User: The target is UPF0122 protein QP433_04025 from Facklamia hominis.

Target sequence: MTLEKTVYMNKLLSFYQDLLTEKQQAIMRDYYEEDYSLAEISQNQGISRQGVHDHVRRSEQALLELESVLHLAQKSDQRLANYRHLESIIDRPTEASHLLKQLIQEEMNL

Starting minibinder: SRRRRRRSPAFDFLRGVLADDDELAASYRAYAASGDGAVSEETARRFVDAFARKTGMPLSDADREKVAAIYRIFVRREREEERRRQ

Predicted starting complex, target first:
Amino acid sequence: MTLEKTVYMNKLLSFYQDLLTEKQQAIMRDYYEEDYSLAEISQNQGISRQGVHDHVRRSEQALLELESVLHLAQKSDQRLANYRHLESIIDRPTEASHLLKQLIQEEMNL
Amino acid sequence: SRRRRRRSPAFDFLRGVLADDDELAASYRAYAASGDGAVSEETARRFVDAFARKTGMPLSDADREKVAAIYRIFVRREREEERRRQ
Repeated sequence: MTLEKTVYMNKLLSFYQDLLTEKQQAIMRDYYEEDYSLAEISQNQGISRQGVHDHVRRSEQALLELESVLHLAQKSDQRLANYRHLESIIDRPTEASHLLKQLIQEEMNL
Repeated sequence: SRRRRRRSPAFDFLRGVLADDDELAASYRAYAASGDGAVSEETARRFVDAFARKTGMPLSDADREKVAAIYRIFVRREREEERRRQ
């Protein structure tokens, strides 16, 4: 498990978590957002450690499949790259540069 | 009323697909209000067609099945969220 995988799974959760079951959402928040151990999640969720591991793997597969069909994270990355590219071309503050700052903030949910 | 949670972008996108088709929107609203649990195969197929139109991408038969499955998940999750508003 790399830091890059963790960052990517948190991004997918930000787009898709509401499409997981409530149980899967709780386990994935504990695992990826709170960084709890499998033992801690097992206690918090009232299931075996093996059950937690199975839920995490199934939820990861579900997130990857959702992205493979819907591409919402990829499209968001593309929009953000385009906004930042346009912003870098603008050589002075304008109404367009202010709008781009707003669009970047909205895309990053800031 | 229940505590509101920020909806994921996937919900907003899928809801947008419903909004482009009055009969899909009506079916979804009836499902959410009445608690009728069944999503008909016709309704799922209609959603897949609306999805293909909105994205402008041809869908393979495999992708069509995946979109139909996602629609069924989406409808079920929306109903669960509506019940939490009670």

Model: All structures and binding outcomes here are computed predictions, not measurements.

User: What do the binder mutations R6V, F11S and R77Y do?

Model: Binder R6 grazes target D18, F11 rests on target D18 and L19, and R77 lies along target L19 to T21, hydrogen bonding to the D18 and L20 backbone. The mutant is far inferior by the score. It has no reliable pose, though small, polar serine plausibly leaves L19 less covered.

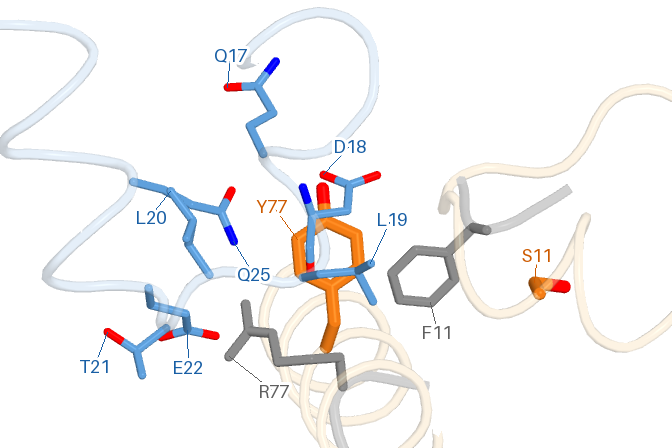
R77Y and F11S overlaid on the parent pose near target D18 to T21, with old side chains gray, new ones orange and target residues blue. The close-ups each come from a single predicted structure, whose polar contacts are dashed; the text follows the consensus of the predictions, so the two can differ.

User: What about R5E, P9F and R77H?

Model: Binder R5 has no stable contact, P9 sits on target F15, and R77 bonds to the target backbone. The set is predicted to be very damaging. No dependable pose emerges, so the cause stays open.

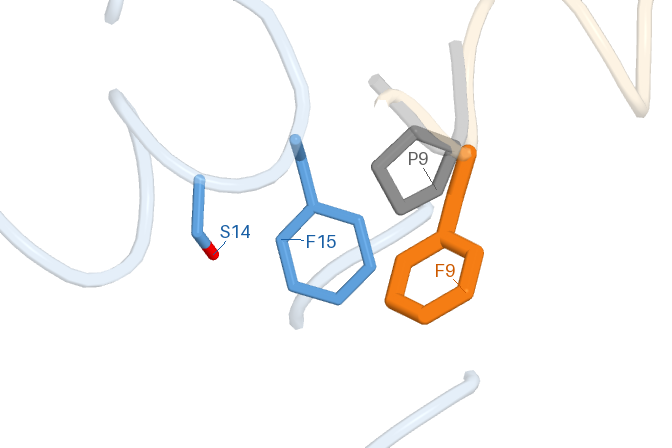
P9F beside target S14 and F15.

User: And P9D, I70K and R77K?

Model: Besides P9 and R77, this changes binder I70, which nestles against target L66, V69 and L70. The modelled interaction gets much weaker. The placement is uncertain, but burying a charged lysine in that hydrophobic patch would probably be costly.

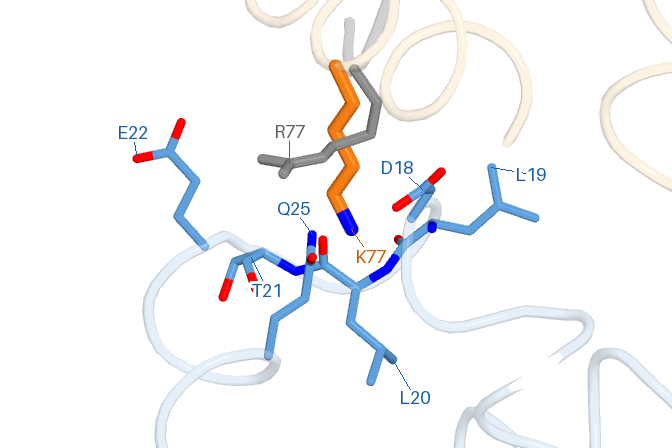
R77K overlaid on the parent pose near target D18 to T21.

User: How do F11Y and R77Q fare?

Model: Both original residues touch target D18 and L19. This pair is inferior by the score. Binder Y11 only brushes D18, while Q77 keeps just the hydrogen bond to the target L20 backbone. Lost packing around L19 may explain the decline.

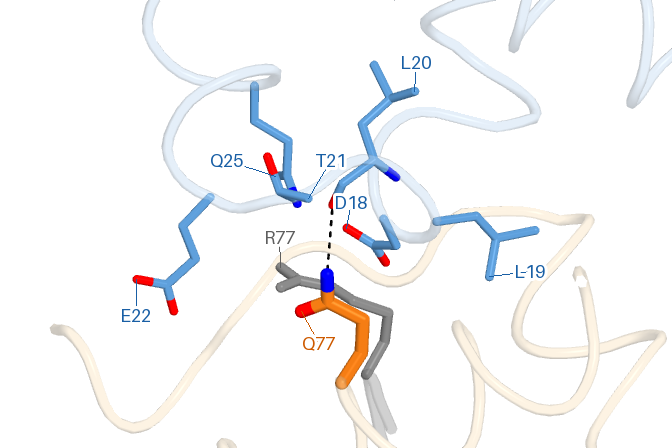
R77Q beside target D18 to T21.

User: What happens with F51L, K66F and V67Y?

Model: Binder F51 leans on target L70 and K66 on target V69, which binder V67 just reaches. The mutations are predicted to be severely damaging. The model cannot place the binder reliably; adjacent new rings might crowd V69.

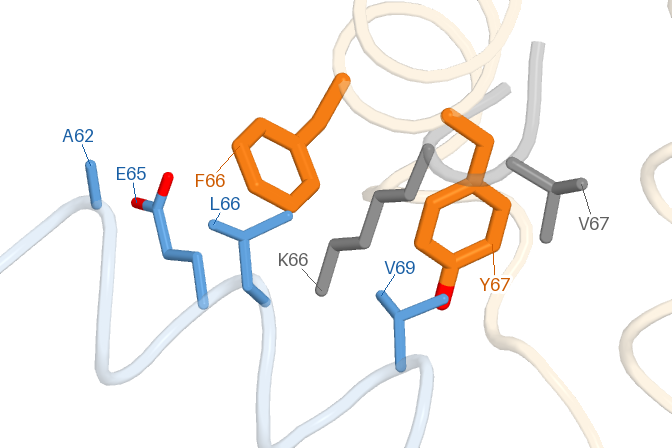
K66F and V67Y near target E65, L66 and V69.

User: What about R6K, F51Y and I70V?

Model: Binder R6 skims target D18, F51 in helix 3 meets target L70, and I70 in helix 4 covers target L66, V69 and L70. The modelled interaction gets stronger, and this becomes the parent sequence. Y51 keeps its packing and adds a hydrogen bond to the V69 backbone, V70 covers the same patch, and K6 grazes target D18 and N109. Binder L14 also gains target L70, while A10 leaves target L19. The tyrosine hydroxyl is a plausible contributor, but no mutation is isolated.

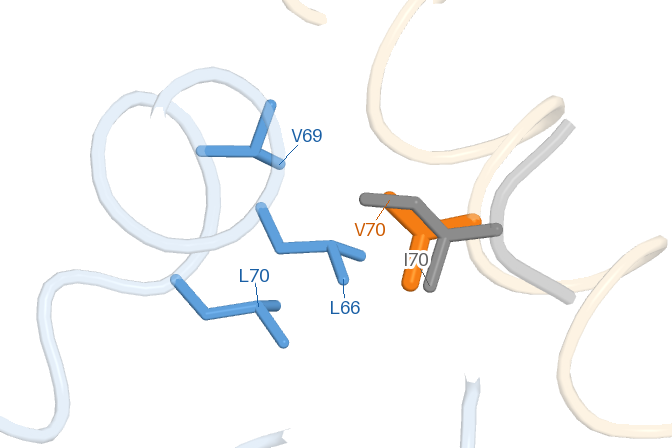
I70V against target L66, V69 and L70.

User: And K6R, R7K and L14M?

Model: Binder K6 and R7 lightly touch target D18, K6 also skims target N109, and L14 bridges target L19 and L70. The set is predicted to be tolerated, without gain, so the parent sequence stays. None of the new residues holds a contact, and binder S8 loses its hydrogen bonds. New packing by binder A10, F13 and V67 may compensate.

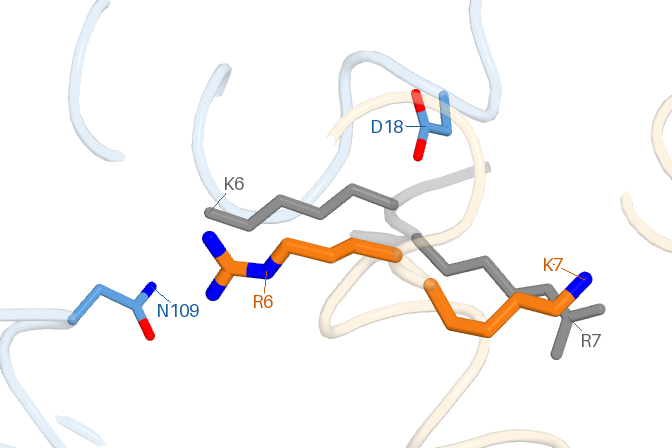
K6R and R7K near target D18 and N109.

User: What do R3D, A10M and E81D do?

Model: Of these, only binder A10 engages the target, touching Y16 and bonding backbone to backbone with F15. The mutant is far inferior by the score. There is no trustworthy pose, but methionine may be too large where the chains approach so closely.

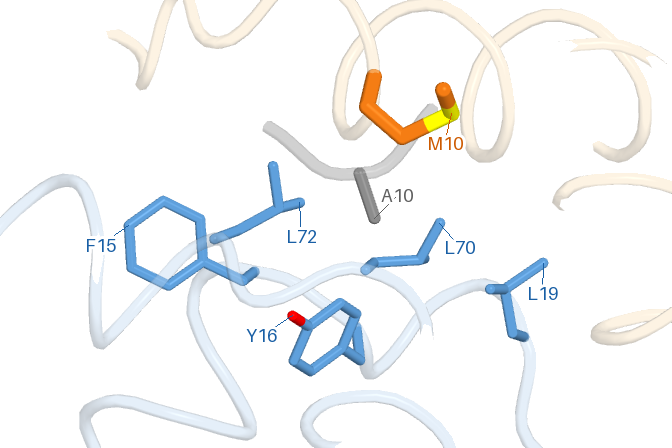
A10M near target F15, Y16 and L19.

User: How about S8G, A10V and R77E?

Model: Binder S8 hydrogen bonds to target F15 and D18, A10 to F15, and R77 to D18 and L20. The modelled interaction gets much weaker. G8 retains only its backbone bond to D18, V10 touches target Y16, L19 and L72 but loses the F15 bond, and E77 hardly reaches the target. Binder L14 and V70 lose packing too. Valine may wedge the backbones apart, and D18 may repel glutamate.

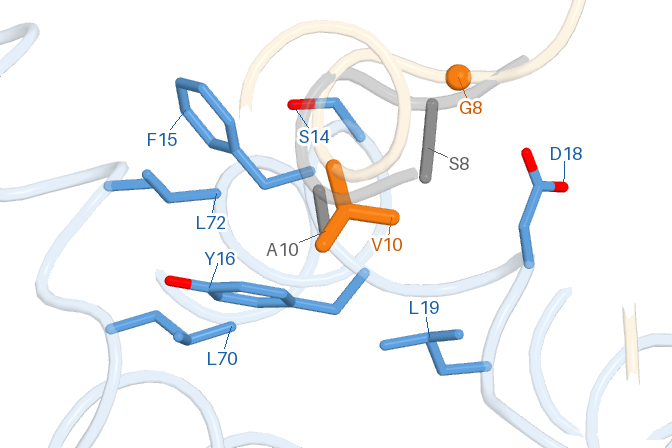
A10V and S8G near target F15, Y16 and D18.

User: And R76N with R77V?

Model: Binder R76 has no lasting contact, whereas R77 bonds to the target backbone and lies on L19 and L20. The pair is predicted to be damaging. N76 stays off the target, and V77 packs against target D18 and L19 without hydrogen bonds. The cost could come from those lost bonds or from asparagine, a poor helix former, in helix 4.

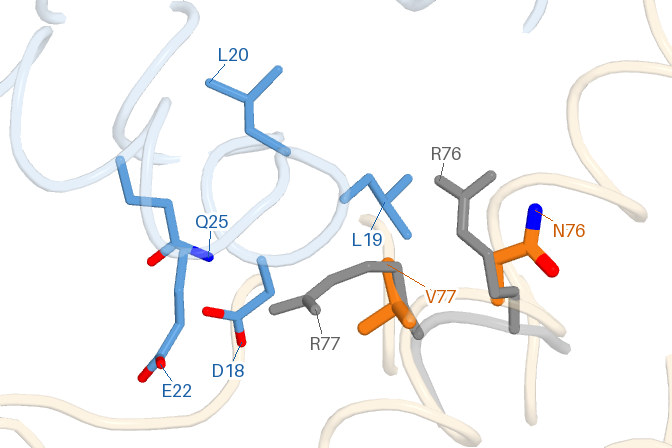
R77V and R76N near target D18, L19 and L20.

User: What comes of L14F, F74Y and R84L?

Model: Binder L14 touches target L19 and L70, F74 touches L19, and R84 forms a salt bridge with target E22. By the score, the mutant is inferior. F14 keeps only L70, Y74 stays on L19, and L84 meets E22 without pairing charges. Losing the salt bridge may matter, as may the altered packing.

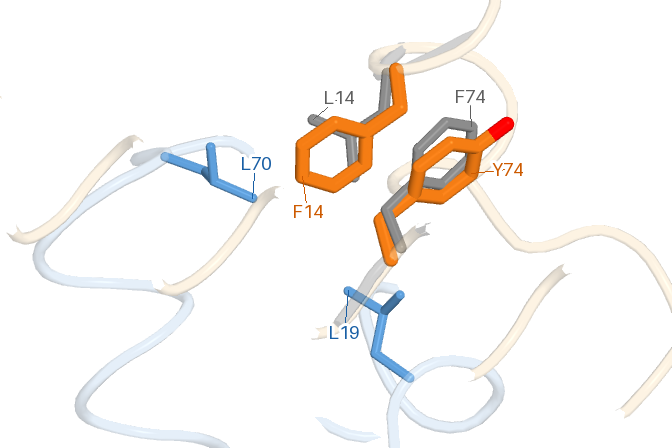
L14F and F74Y beside target L19 and L70.

User: What about A10M, F11L and R84K?

Model: Binder A10 sits at target F15 and Y16, F11 at D18 and L19, and R84 at E22. These mutations are predicted to be highly damaging. No convincing pose results. A10M recurs here, which fits crowding at that position without proving it.

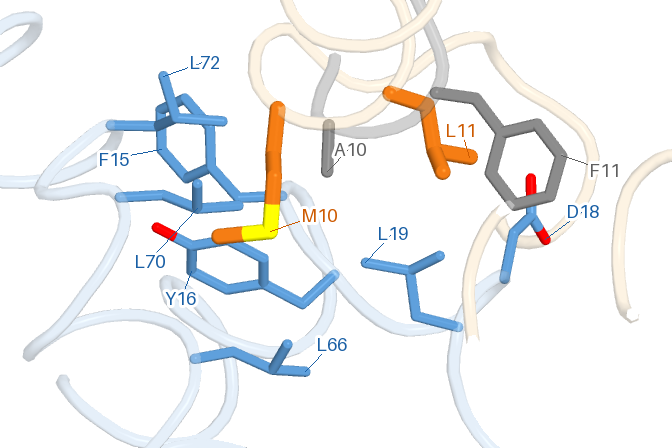
A10M and F11L overlaid on the parent pose near target F15, Y16, D18 and L19.

User: And S8A, F11N and Y51Q?

Model: Binder S8 bonds to target F15 and D18, F11 covers target D18 and L19, and Y51 holds target V69 and L70. A much weaker modelled interaction follows. The pose is unresolved, but removing the serine hydroxyl and both rings probably sacrifices hydrogen bonding and packing together.

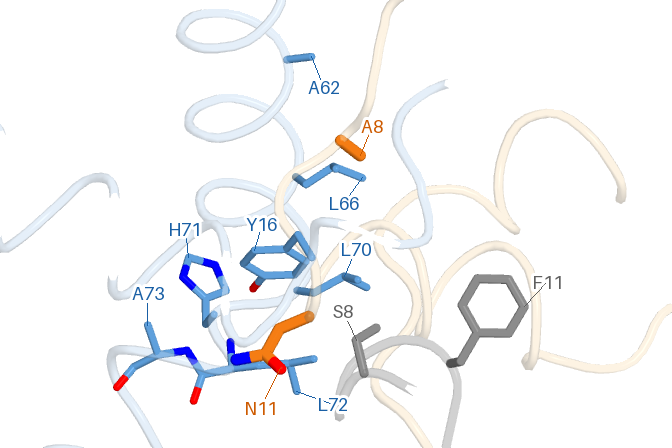
S8A and F11N overlaid on the parent pose, with target Y16, L66 and L70.

User: How do R3I, F13I and R77Y fare?

Model: Binder R3 has no regular partner, F13 rests on target L72, and R77 spans target D18 to L20. The result is far inferior by the score. The binder finds no clear placement, as in the earlier R77Y mutant, so a bulky ring may fit poorly there.

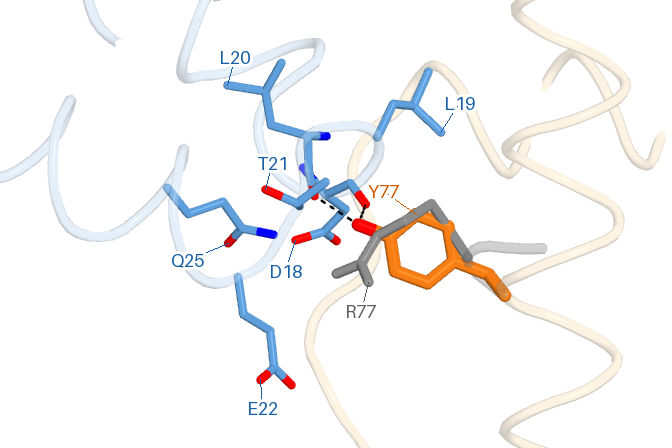
R77Y beside target D18 to T21.

User: What about L14A, I73L and R84K?

Model: Binder L14 and I73 both contact target L19, L14 also reaches target L70, and R84 pairs with target E22. The combination is predicted to be very damaging. Its contacts are too uncertain to read, although alanine could leave a hydrophobic gap.

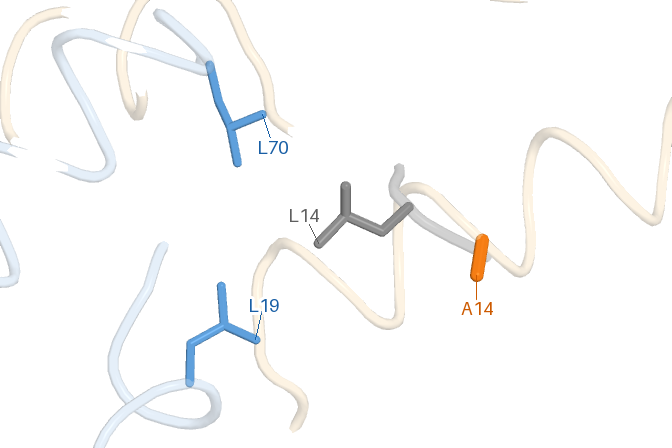
L14A overlaid on the parent pose beside target L19 and L70.

User: And A32V, S34G and M57E?

Model: Binder A32 is in helix 2, S34 and M57 are in loops, and none steadily touches the target. The mutant is superior by the score and becomes the parent sequence. The new residues make no steady contacts either, so the interface does not explain the gain.

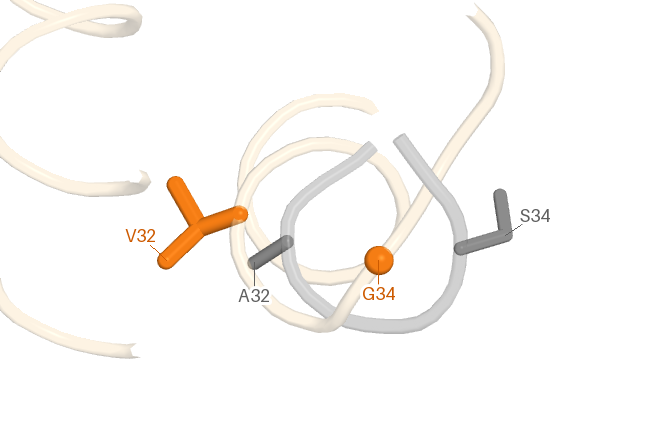
A32V and S34G, with no target residue near enough to draw.

User: What do F13G and Y51F do?

Model: Binder F13 covers target L72, while Y51 lies on target L70 and bonds to the V69 backbone. The modelled interaction gets far weaker. No reliable pose remains. Since the starting design docks with F51, suspicion falls more on glycine, which removes a ring and may loosen helix 1.

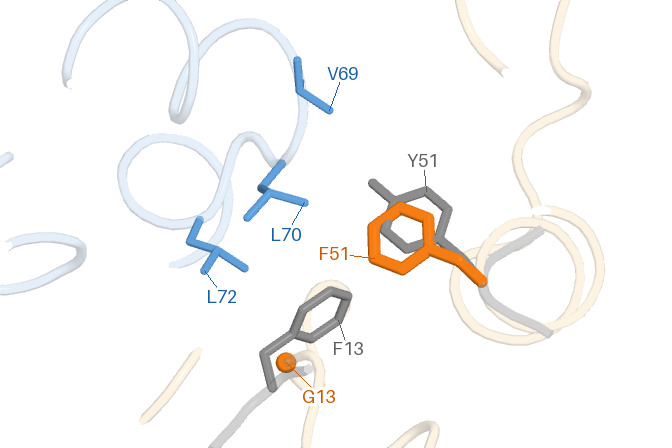
Y51F and F13G overlaid on the parent pose near target V69, L70 and L72.

User: How about R77V with E78M?

Model: Binder R77 now touches target L19 and T21 and bonds to the L20 backbone, while E78 has no stable contact. The pair is predicted to be advantageous and joins the parent sequence. V77 packs against target L19 and L20, and M78 grazes target D18. Binder S8 gains a hydrogen bond to D18, though F11 and I73 leave L19. Arginine is thus dispensable here. Removing a negative charge near D18 may help, but the earlier R77V mutant differs in both its companion mutation and its parent sequence.

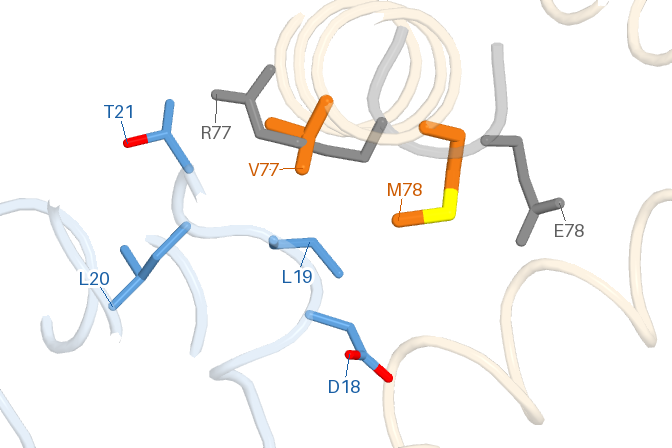
R77V and E78M beside target D18 to T21.

User: And F13E, E57Q and R84N?

Model: Binder F13 sits on target L72, E57 skims target K75, and R84 pairs with target E22. This mutant is far inferior by the score. E13 still meets L72, Q57 brushes target V69, H71 and K75, and N84 scarcely reaches E22. A charge against leucine and the lost salt bridge are both likely costs.

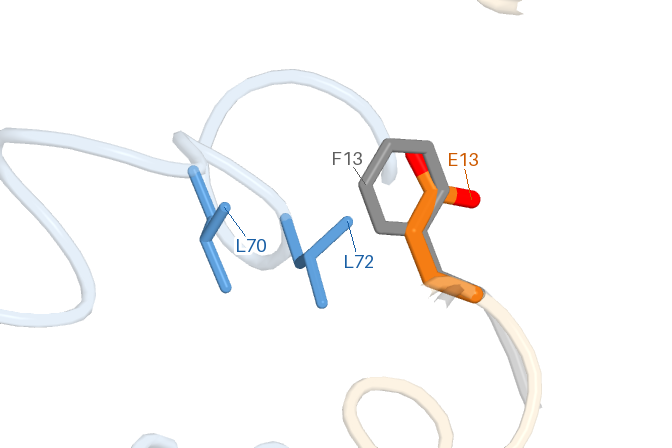
F13E beside target L70 and L72.

User: Which design is best overall?

Model: The one carrying R6K, A32V, S34G, F51Y, M57E, I70V, R77V and E78M. It is far superior to the start by the score, with a confidently predicted interface.

Final sequence: SRRRRKRSPAFDFLRGVLADDDELAASYRAYVAGGDGAVSEETARRFVDAYARKTGEPLSDADREKVAAVYRIFVRVMREEERRRQ

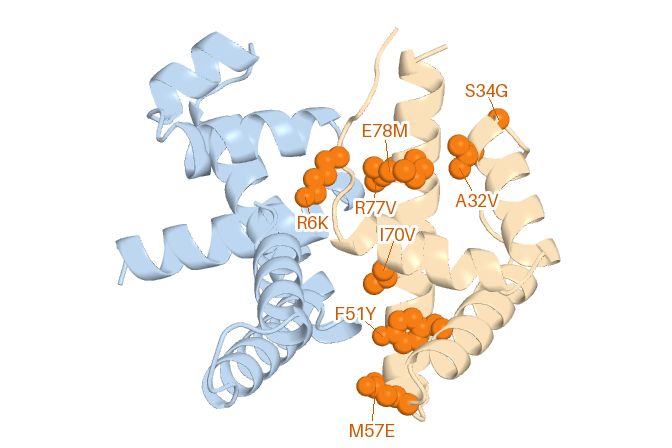
The final complex, with the target pale blue, the binder pale orange and side chains that differ from the start as orange spheres.

User: What does this target want from a binder?

Model: The predictions favor hydrophobic cover for target L19, L66, V69, L70 and L72, edged with polar contacts. Binder L14, F74 and a compact V77 surround L19. Aromatic F13 covers L72, while V70, Y51 and K66 meet the patch around V69, with the tyrosine also bonding to its backbone. Small S8 and A10 allow hydrogen bonds to the target F15 backbone, flanked by binder P9 on F15 and F11 on target D18. At the edges, binder R7 and R84 form salt bridges with target D18 and E22, respectively.

The predictions disfavor bulk at binder position 10, charge at 13 or 70, rings at 77, and loss of F11, F13 or R84. Because the mutations come in groups, each of these preferences remains an inference.